Antibody Fv variants against a Planctomycetales methyltransferase

The target is methylated-DNA--[protein]-cysteine S-methyltransferase from Planctomycetales, possibly a single domain of it.

Target sequence: MRQLELQQAVDDYFVTGILDWDLDRLDWQGISPFHRQVLLSCAKIPPGDTQTYGKLAATVGSPLAARAVGGAMANNRWPLVIPCHRVVGSNGKLTGYSGEGGVQTKRKLLDMERKLCKST

Starting Fv, numbered sequentially along each chain: VH: QVQLVQSGAEVKKPGSSVKVSCKASGGDAPTYVLSWVRQAPGQGLEWMGGIYTVLGYANYAQKFQGRVTITADESTSTAYMELSSLRSEDTAVYYCARIVALKSKTRKRRSLGLGIWGQGTTVTVSS VL: QSALTQPASVSASPGQSITISCTGTSSDFRYYYYLSWYQQHPGKAPKLLIFDASDRPSGVSHRFSGSKSGNTASLTISGLQAEDEADYYCSSSYSALYQVFGTGTKVTVL

Every structure and effect on binding here is a prediction model's estimate, presumably sensible but never measured.

Variant 1. Heavy L112->F replaces a CDR-H3 leucine that touches target D11. The variant scores level with the starting design, which remains the parent sequence. The phenylalanine keeps target D11 and extends along the helix to D12 and V15, so covering more of this surface is apparently not enough to help.

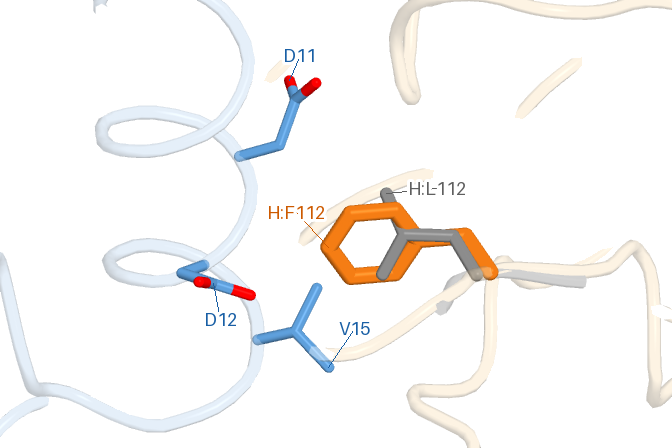
Heavy L112->F beside target D11, D12 and V15, with the old side chain gray, the new one orange and target residues blue. Dashes in these pictures mark polar contacts in a single prediction; a bond that most other predictions lack is treated as absent in the text.

Variant 2. Heavy Y52->I, in CDR-H2, removes a tyrosine that hydrogen-bonds to target Q7 and D11 and lies against V10 and F14. It outperforms the parent sequence in silico and takes its place. The isoleucine touches only target F14. Elsewhere, heavy framework E74 gains a salt bridge to target K108 and heavy I99 reaches target V15, while heavy V54 leaves target L109 and M112. A compact hydrophobic side chain may let the Fv settle into a position worth more than the lost hydrogen bonds.

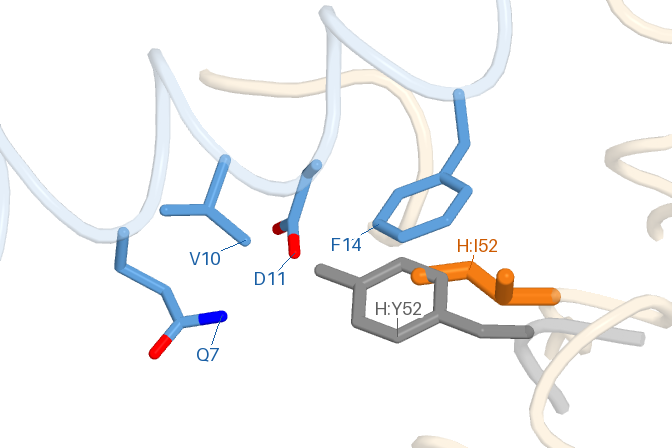
Heavy Y52->I with target Q7, V10, D11 and F14.

Variant 3. Heavy V33->I enlarges a CDR-H1 residue resting on target F14 and V15, and light Y34->S shortens a CDR-L1 residue hydrogen-bonded to target D12. The pair scores below the parent sequence and is dropped. The isoleucine keeps the valine's partners, but the serine has no lasting contact, and the salt bridge from heavy E74 disappears. Losing the tyrosine's hold is a plausible cause, though the two effects cannot be separated.

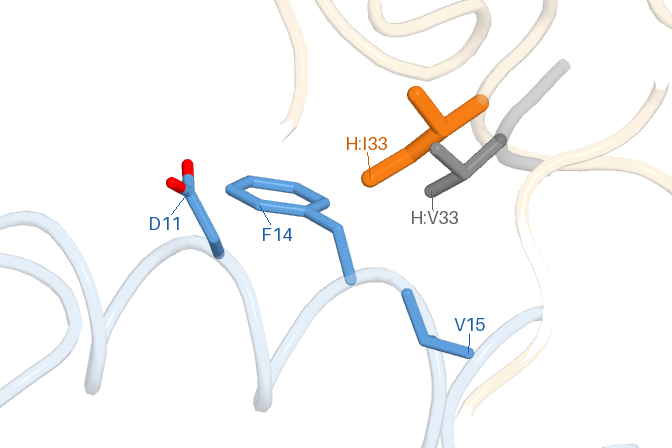
Heavy V33->I with target D11, F14 and V15.

Variant 4. Heavy P30->D changes a CDR-H1 proline that touches target K115, and heavy L112->I changes the leucine now lying against target D12 and V15. By the model, this variant is more likely to bind, and both substitutions enter the parent sequence. The aspartate adds a salt bridge to target K115, the isoleucine keeps only target V15, and heavy A101 gains target T16. The new charge pair is an appealing explanation, but the isoleucine may also contribute.

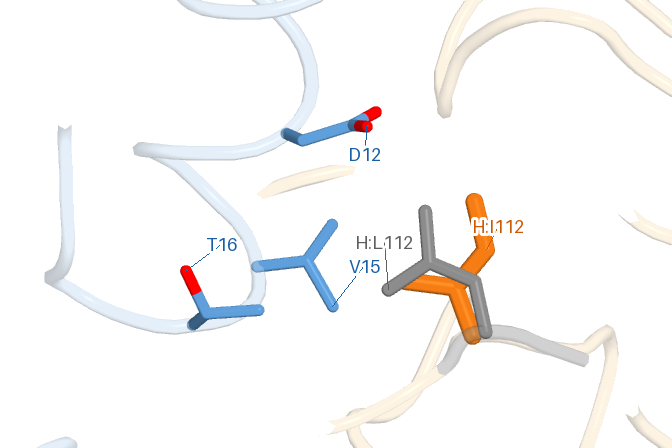
Heavy L112->I with target D12, V15 and T16.

Variant 5. Heavy L55->I alters a CDR-H2 contact with target F14, while light Y94->F removes the hydroxyl from a CDR-L3 residue whose backbone hydrogen-bonds to target Q8. The prediction is essentially unchanged, and the parent sequence stays. Both interactions survive, and the phenylalanine also leans on target L4 and Q8. These conservative changes seem to preserve what matters, and a backbone bond has no need of the hydroxyl.

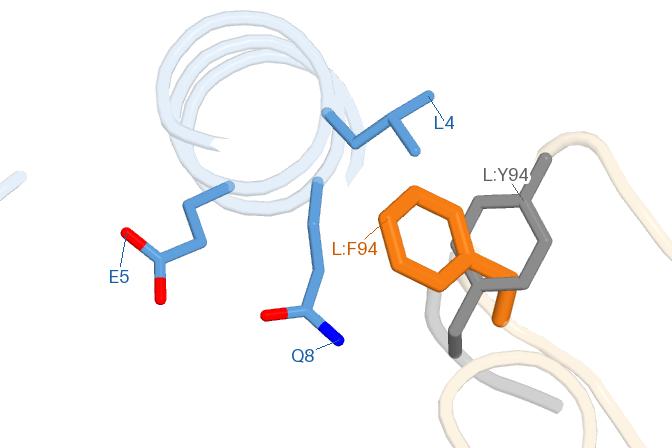
Light Y94->F with target L4, E5 and Q8.

Variant 6. Heavy A101->I adds bulk where CDR-H3 meets target V15 and T16, and light L97->I reshapes a CDR-L3 residue touching target D11. The variant underperforms severely in silico and is discarded. The model cannot place the Fv reliably, leaving no contacts to interpret. The alanine may occupy a space too tight for isoleucine, but that is conjecture, and the light substitution could share the blame.

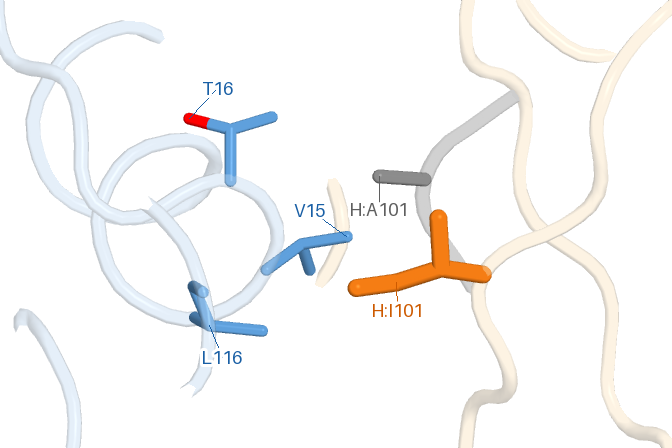
Heavy A101->I with target V15, T16 and L116.

Variant 7. Heavy D28->N neutralizes a CDR-H1 aspartate that forms a salt bridge with target K115, and heavy I52->S puts a small polar residue at the contact with target F14. This scores below the parent sequence, which is retained. The asparagine makes no persistent contact, while the serine still touches target F14. Either the lost charge pair or poorer hydrophobic cover for the aromatic ring could account for the decline.

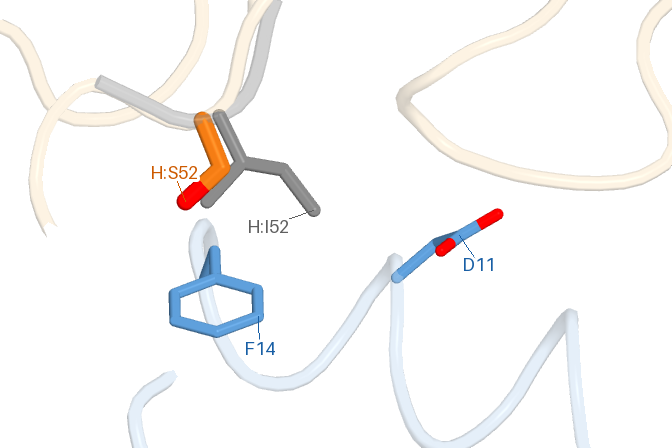
Heavy I52->S with target D11 and F14.

Variant 8. Heavy I52->Y and heavy I112->L restore the starting residues at positions touching target F14 and V15, respectively. The model rates the result less likely to bind, so both isoleucines stay. The tyrosine recovers its hydrogen bonds to target Q7 and D11, and the leucine touches target D11 and V15. However, heavy E74, I99 and A101 lose their links to target K108, V15 and T16, respectively. This partly reverses variant 2, suggesting that the tyrosine's local gains come at a cost elsewhere.

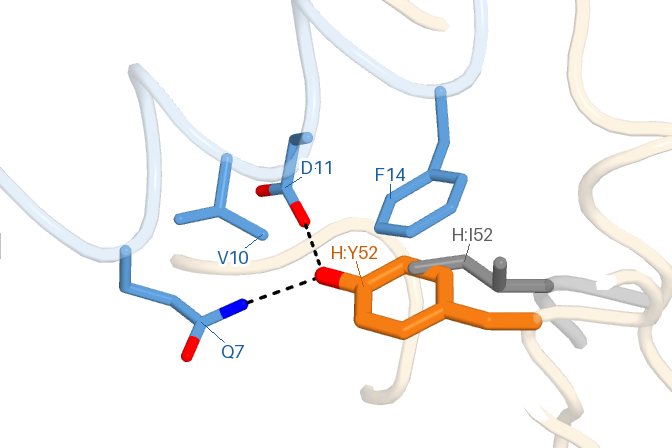
Heavy I52->Y with target Q7, V10, D11 and F14.

Variant 9. Heavy I52->Y, at target F14, now comes with heavy R110->P, which removes a CDR-H3 arginine hydrogen-bonded to the backbone of target T16 and L116. The combination underperforms the parent sequence in silico and is not kept. The tyrosine again bonds to target Q7 and D11, and the proline rests on target D12 and T16, while light Y34 and A96 lose interactions with target D12. Variants 2 and 8 make the tyrosine the likelier cause, although the proline's effect is not isolated.

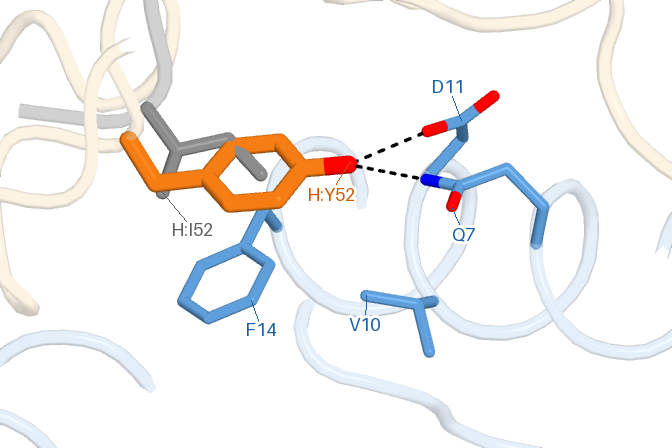
Heavy I52->Y beside target Q7, V10, D11 and F14.

Variant 10. Heavy V54->I lengthens a CDR-H2 valine touching target F14 and K108, and heavy R110->P again removes the arginine bonded to target T16 and L116. The variant scores above the parent sequence and replaces it. The isoleucine lies against target K108 and M112, and the proline against target T16. The extra carbon may fit the methionine's nonpolar surface better, and proline may stiffen CDR-H3. Neither can take sole credit, but the arginine's hydrogen bonds appear dispensable.

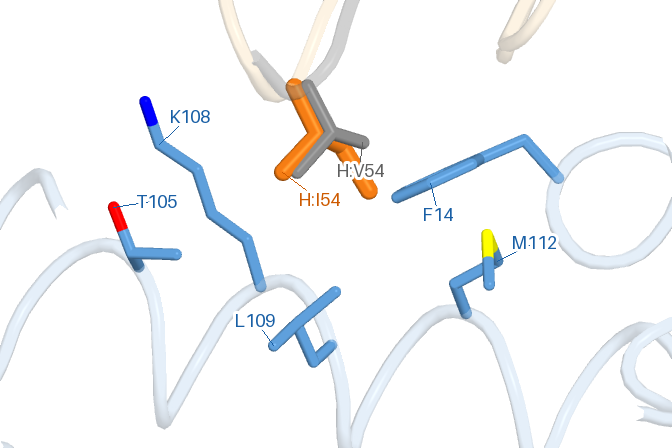
Heavy V54->I with target F14, T105, K108, L109 and M112.

Variant 11. Heavy Y32->W enlarges the CDR-H1 ring that covers target M112 and L116. Light S95->K replaces a CDR-L3 serine that touches target Q8 and hydrogen-bonds to D11. Binding is far less likely, by the model, and neither is adopted. The lysine forms a salt bridge with target D11, but the tryptophan finds no stable contact and heavy D30 no longer nestles against target K115. Disruption of CDR-H1 may outweigh the new charge pair, or the long lysine may itself shift the Fv.

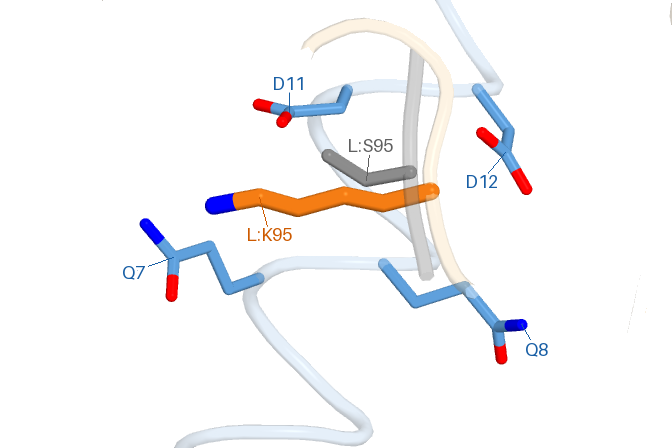
Light S95->K with target Q7, Q8, D11 and D12.

Variant 12. Heavy V33->Y is the only substitution, at the valine seated on target F14 and V15. It scores far below the parent sequence and is dropped. The tyrosine does not engage the target consistently, heavy D30 loses its salt bridge to target K115, and heavy Y32 loses target L116. The ring is probably too large for this site and displaces its CDR-H1 neighbors, whereas the smaller isoleucine of variant 3 keeps the local contacts.

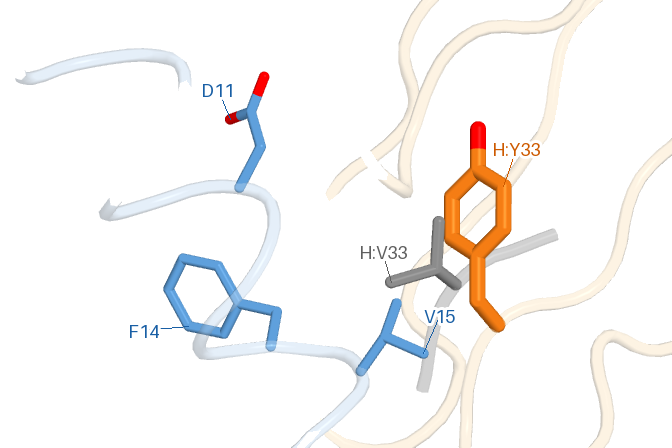
Heavy V33->Y with target D11, F14 and V15.

Variant 13. Heavy R109->N changes a CDR-H3 residue that now has no regular target partner. Light Y94->I replaces the tyrosine that touches target L4 and bonds through its backbone to target Q8. The variant performs on a par with the parent sequence in silico and is not carried forward. The asparagine meets target I18 and hydrogen-bonds to D20, while the isoleucine touches only target Q8, without the backbone bond. Gains and losses may roughly cancel.

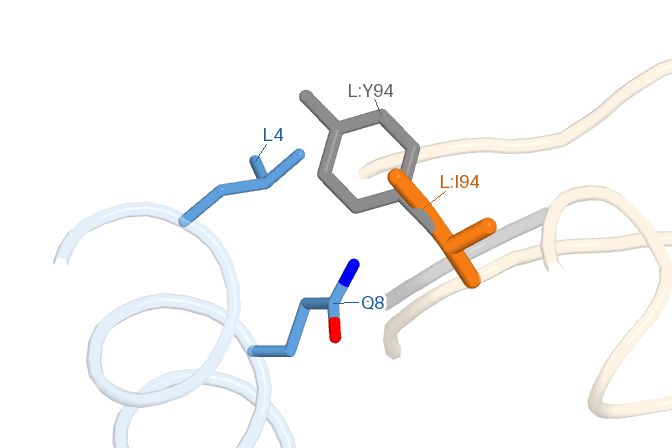
Light Y94->I with target L4 and Q8.

Variant 14. Heavy I54->L moves the branch point of the side chain on target K108 and M112, and light Y94->D puts an acid at the contact with target L4 and Q8. Together they underperform by a wide margin in silico, leaving the parent sequence in place. The leucine trades target M112 for F14, and the aspartate hydrogen-bonds to target Q8 but loses L4. Heavy Y32 also lets go of target M112 and L116. Lost hydrophobic contact from either chain could be responsible.

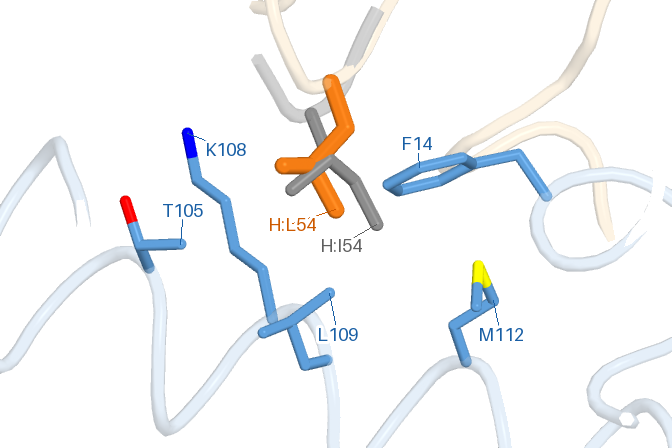
Heavy I54->L with target F14, T105, K108, L109 and M112.

Variant 15. Heavy I52->W and heavy I54->E replace the CDR-H2 isoleucines, the first on target F14 and the second on target K108 and M112. The variant scores far below the parent sequence and is set aside. No trustworthy arrangement of the complex emerges, so any reason rests on chemistry alone. Tryptophan may crowd target F14, and glutamate, though it could pair with target K108, would bring charge to a largely nonpolar patch.

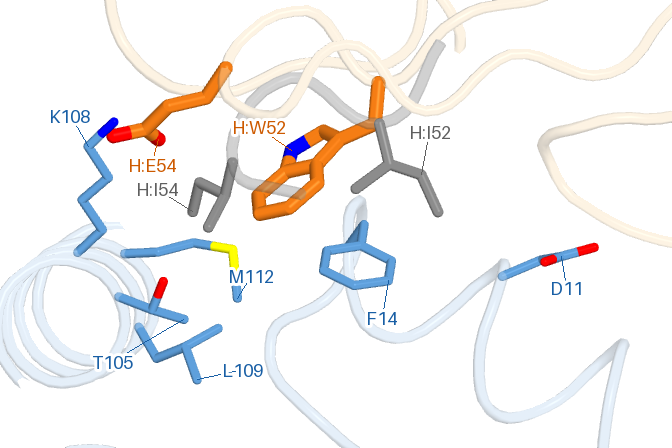
Heavy I52->W and I54->E with target D11, F14, T105, K108, L109 and M112.

Variant 16. Heavy Y32->R replaces the ring over target M112 and L116. Light A96->T enlarges a CDR-L3 alanine that touches target D11 and makes a backbone hydrogen bond to D12. The model finds this much less likely to bind, and the parent sequence stands. The arginine keeps only target L116, while the threonine touches target D11, D12 and V15 and bonds to the D11 backbone. A positive charge near target K115 may be unfavorable, and the threonine may disturb the fit of CDR-L3.

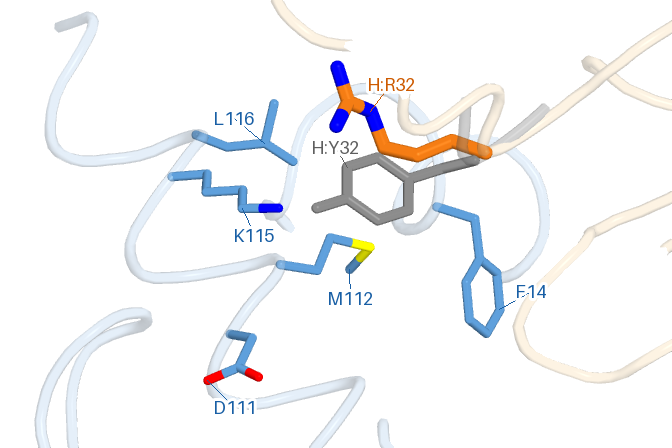
Heavy Y32->R with target F14, D111, M112, K115 and L116.

Variant 17. Heavy I99->E introduces a charge at a CDR-H3 residue touching target V15. It scores about the same as the parent sequence, which is kept. The glutamate still touches target V15, and heavy P110 gains target I18. The nonpolar stem of glutamate may supply all the contact needed here.

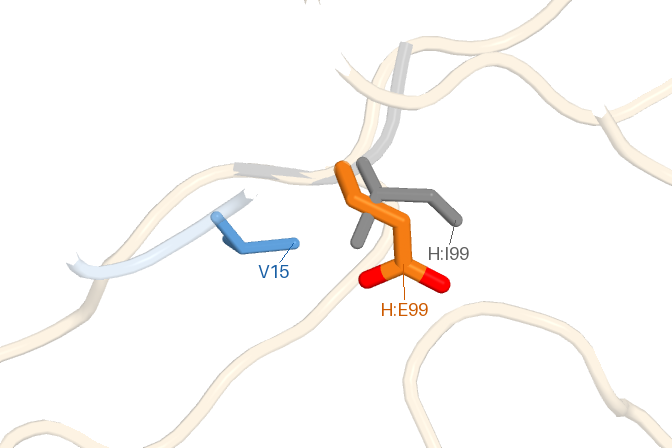
Heavy I99->E with target V15.

The best design overall is variant 10, carrying heavy P30->D, Y52->I, V54->I, R110->P and L112->I with an unchanged light chain. It scores far above the starting design, and its interface is predicted with confidence.

Final Fv: VH: QVQLVQSGAEVKKPGSSVKVSCKASGGDADTYVLSWVRQAPGQGLEWMGGIITILGYANYAQKFQGRVTITADESTSTAYMELSSLRSEDTAVYYCARIVALKSKTRKRPSIGLGIWGQGTTVTVSS VL: QSALTQPASVSASPGQSITISCTGTSSDFRYYYYLSWYQQHPGKAPKLLIFDASDRPSGVSHRFSGSKSGNTASLTISGLQAEDEADYYCSSSYSALYQVFGTGTKVTVL

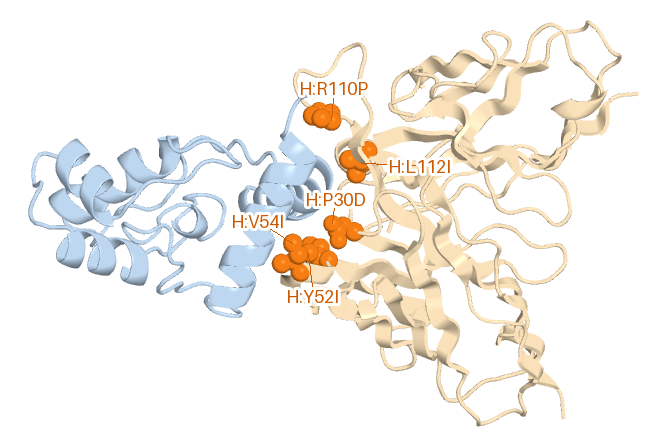
The final complex, with the target pale blue, the binder pale orange and side chains that differ from the start as orange spheres.

The predictions favor a binder that fits compact hydrophobic side chains against two helical stretches of this target. On the first, heavy V33, I52 and L55 cover target F14, while heavy V33, I99, A101, P110 and I112 gather around target V15 and T16. On the second, heavy I54 and the ring of heavy Y32 cover target M112, with the ring also reaching L116. Acidic residues flank this patch, heavy D30 pairing with target K115 and heavy E74 with target K108. Light Y34, Y94, S95 and A96 supply side-chain and backbone hydrogen bonds to target Q8, D11 and D12.

The clearest things to avoid, by the model, are tyrosine at heavy 33 and tyrosine at heavy 52, even though the latter adds hydrogen bonds. Paired substitutions argue less certainly against serine or tryptophan at heavy 52, leucine or glutamate at heavy 54, replacing heavy D28, heavy Y32 or light Y34, an acid at light 94, and extra bulk at heavy 101 or light 95 and 96. There appears to be more freedom at heavy 99, 109 and 112, and among hydrophobic residues at light 94. In general, the predictions favor side chains that keep both helices engaged over those that add local contacts while dislodging their neighbors.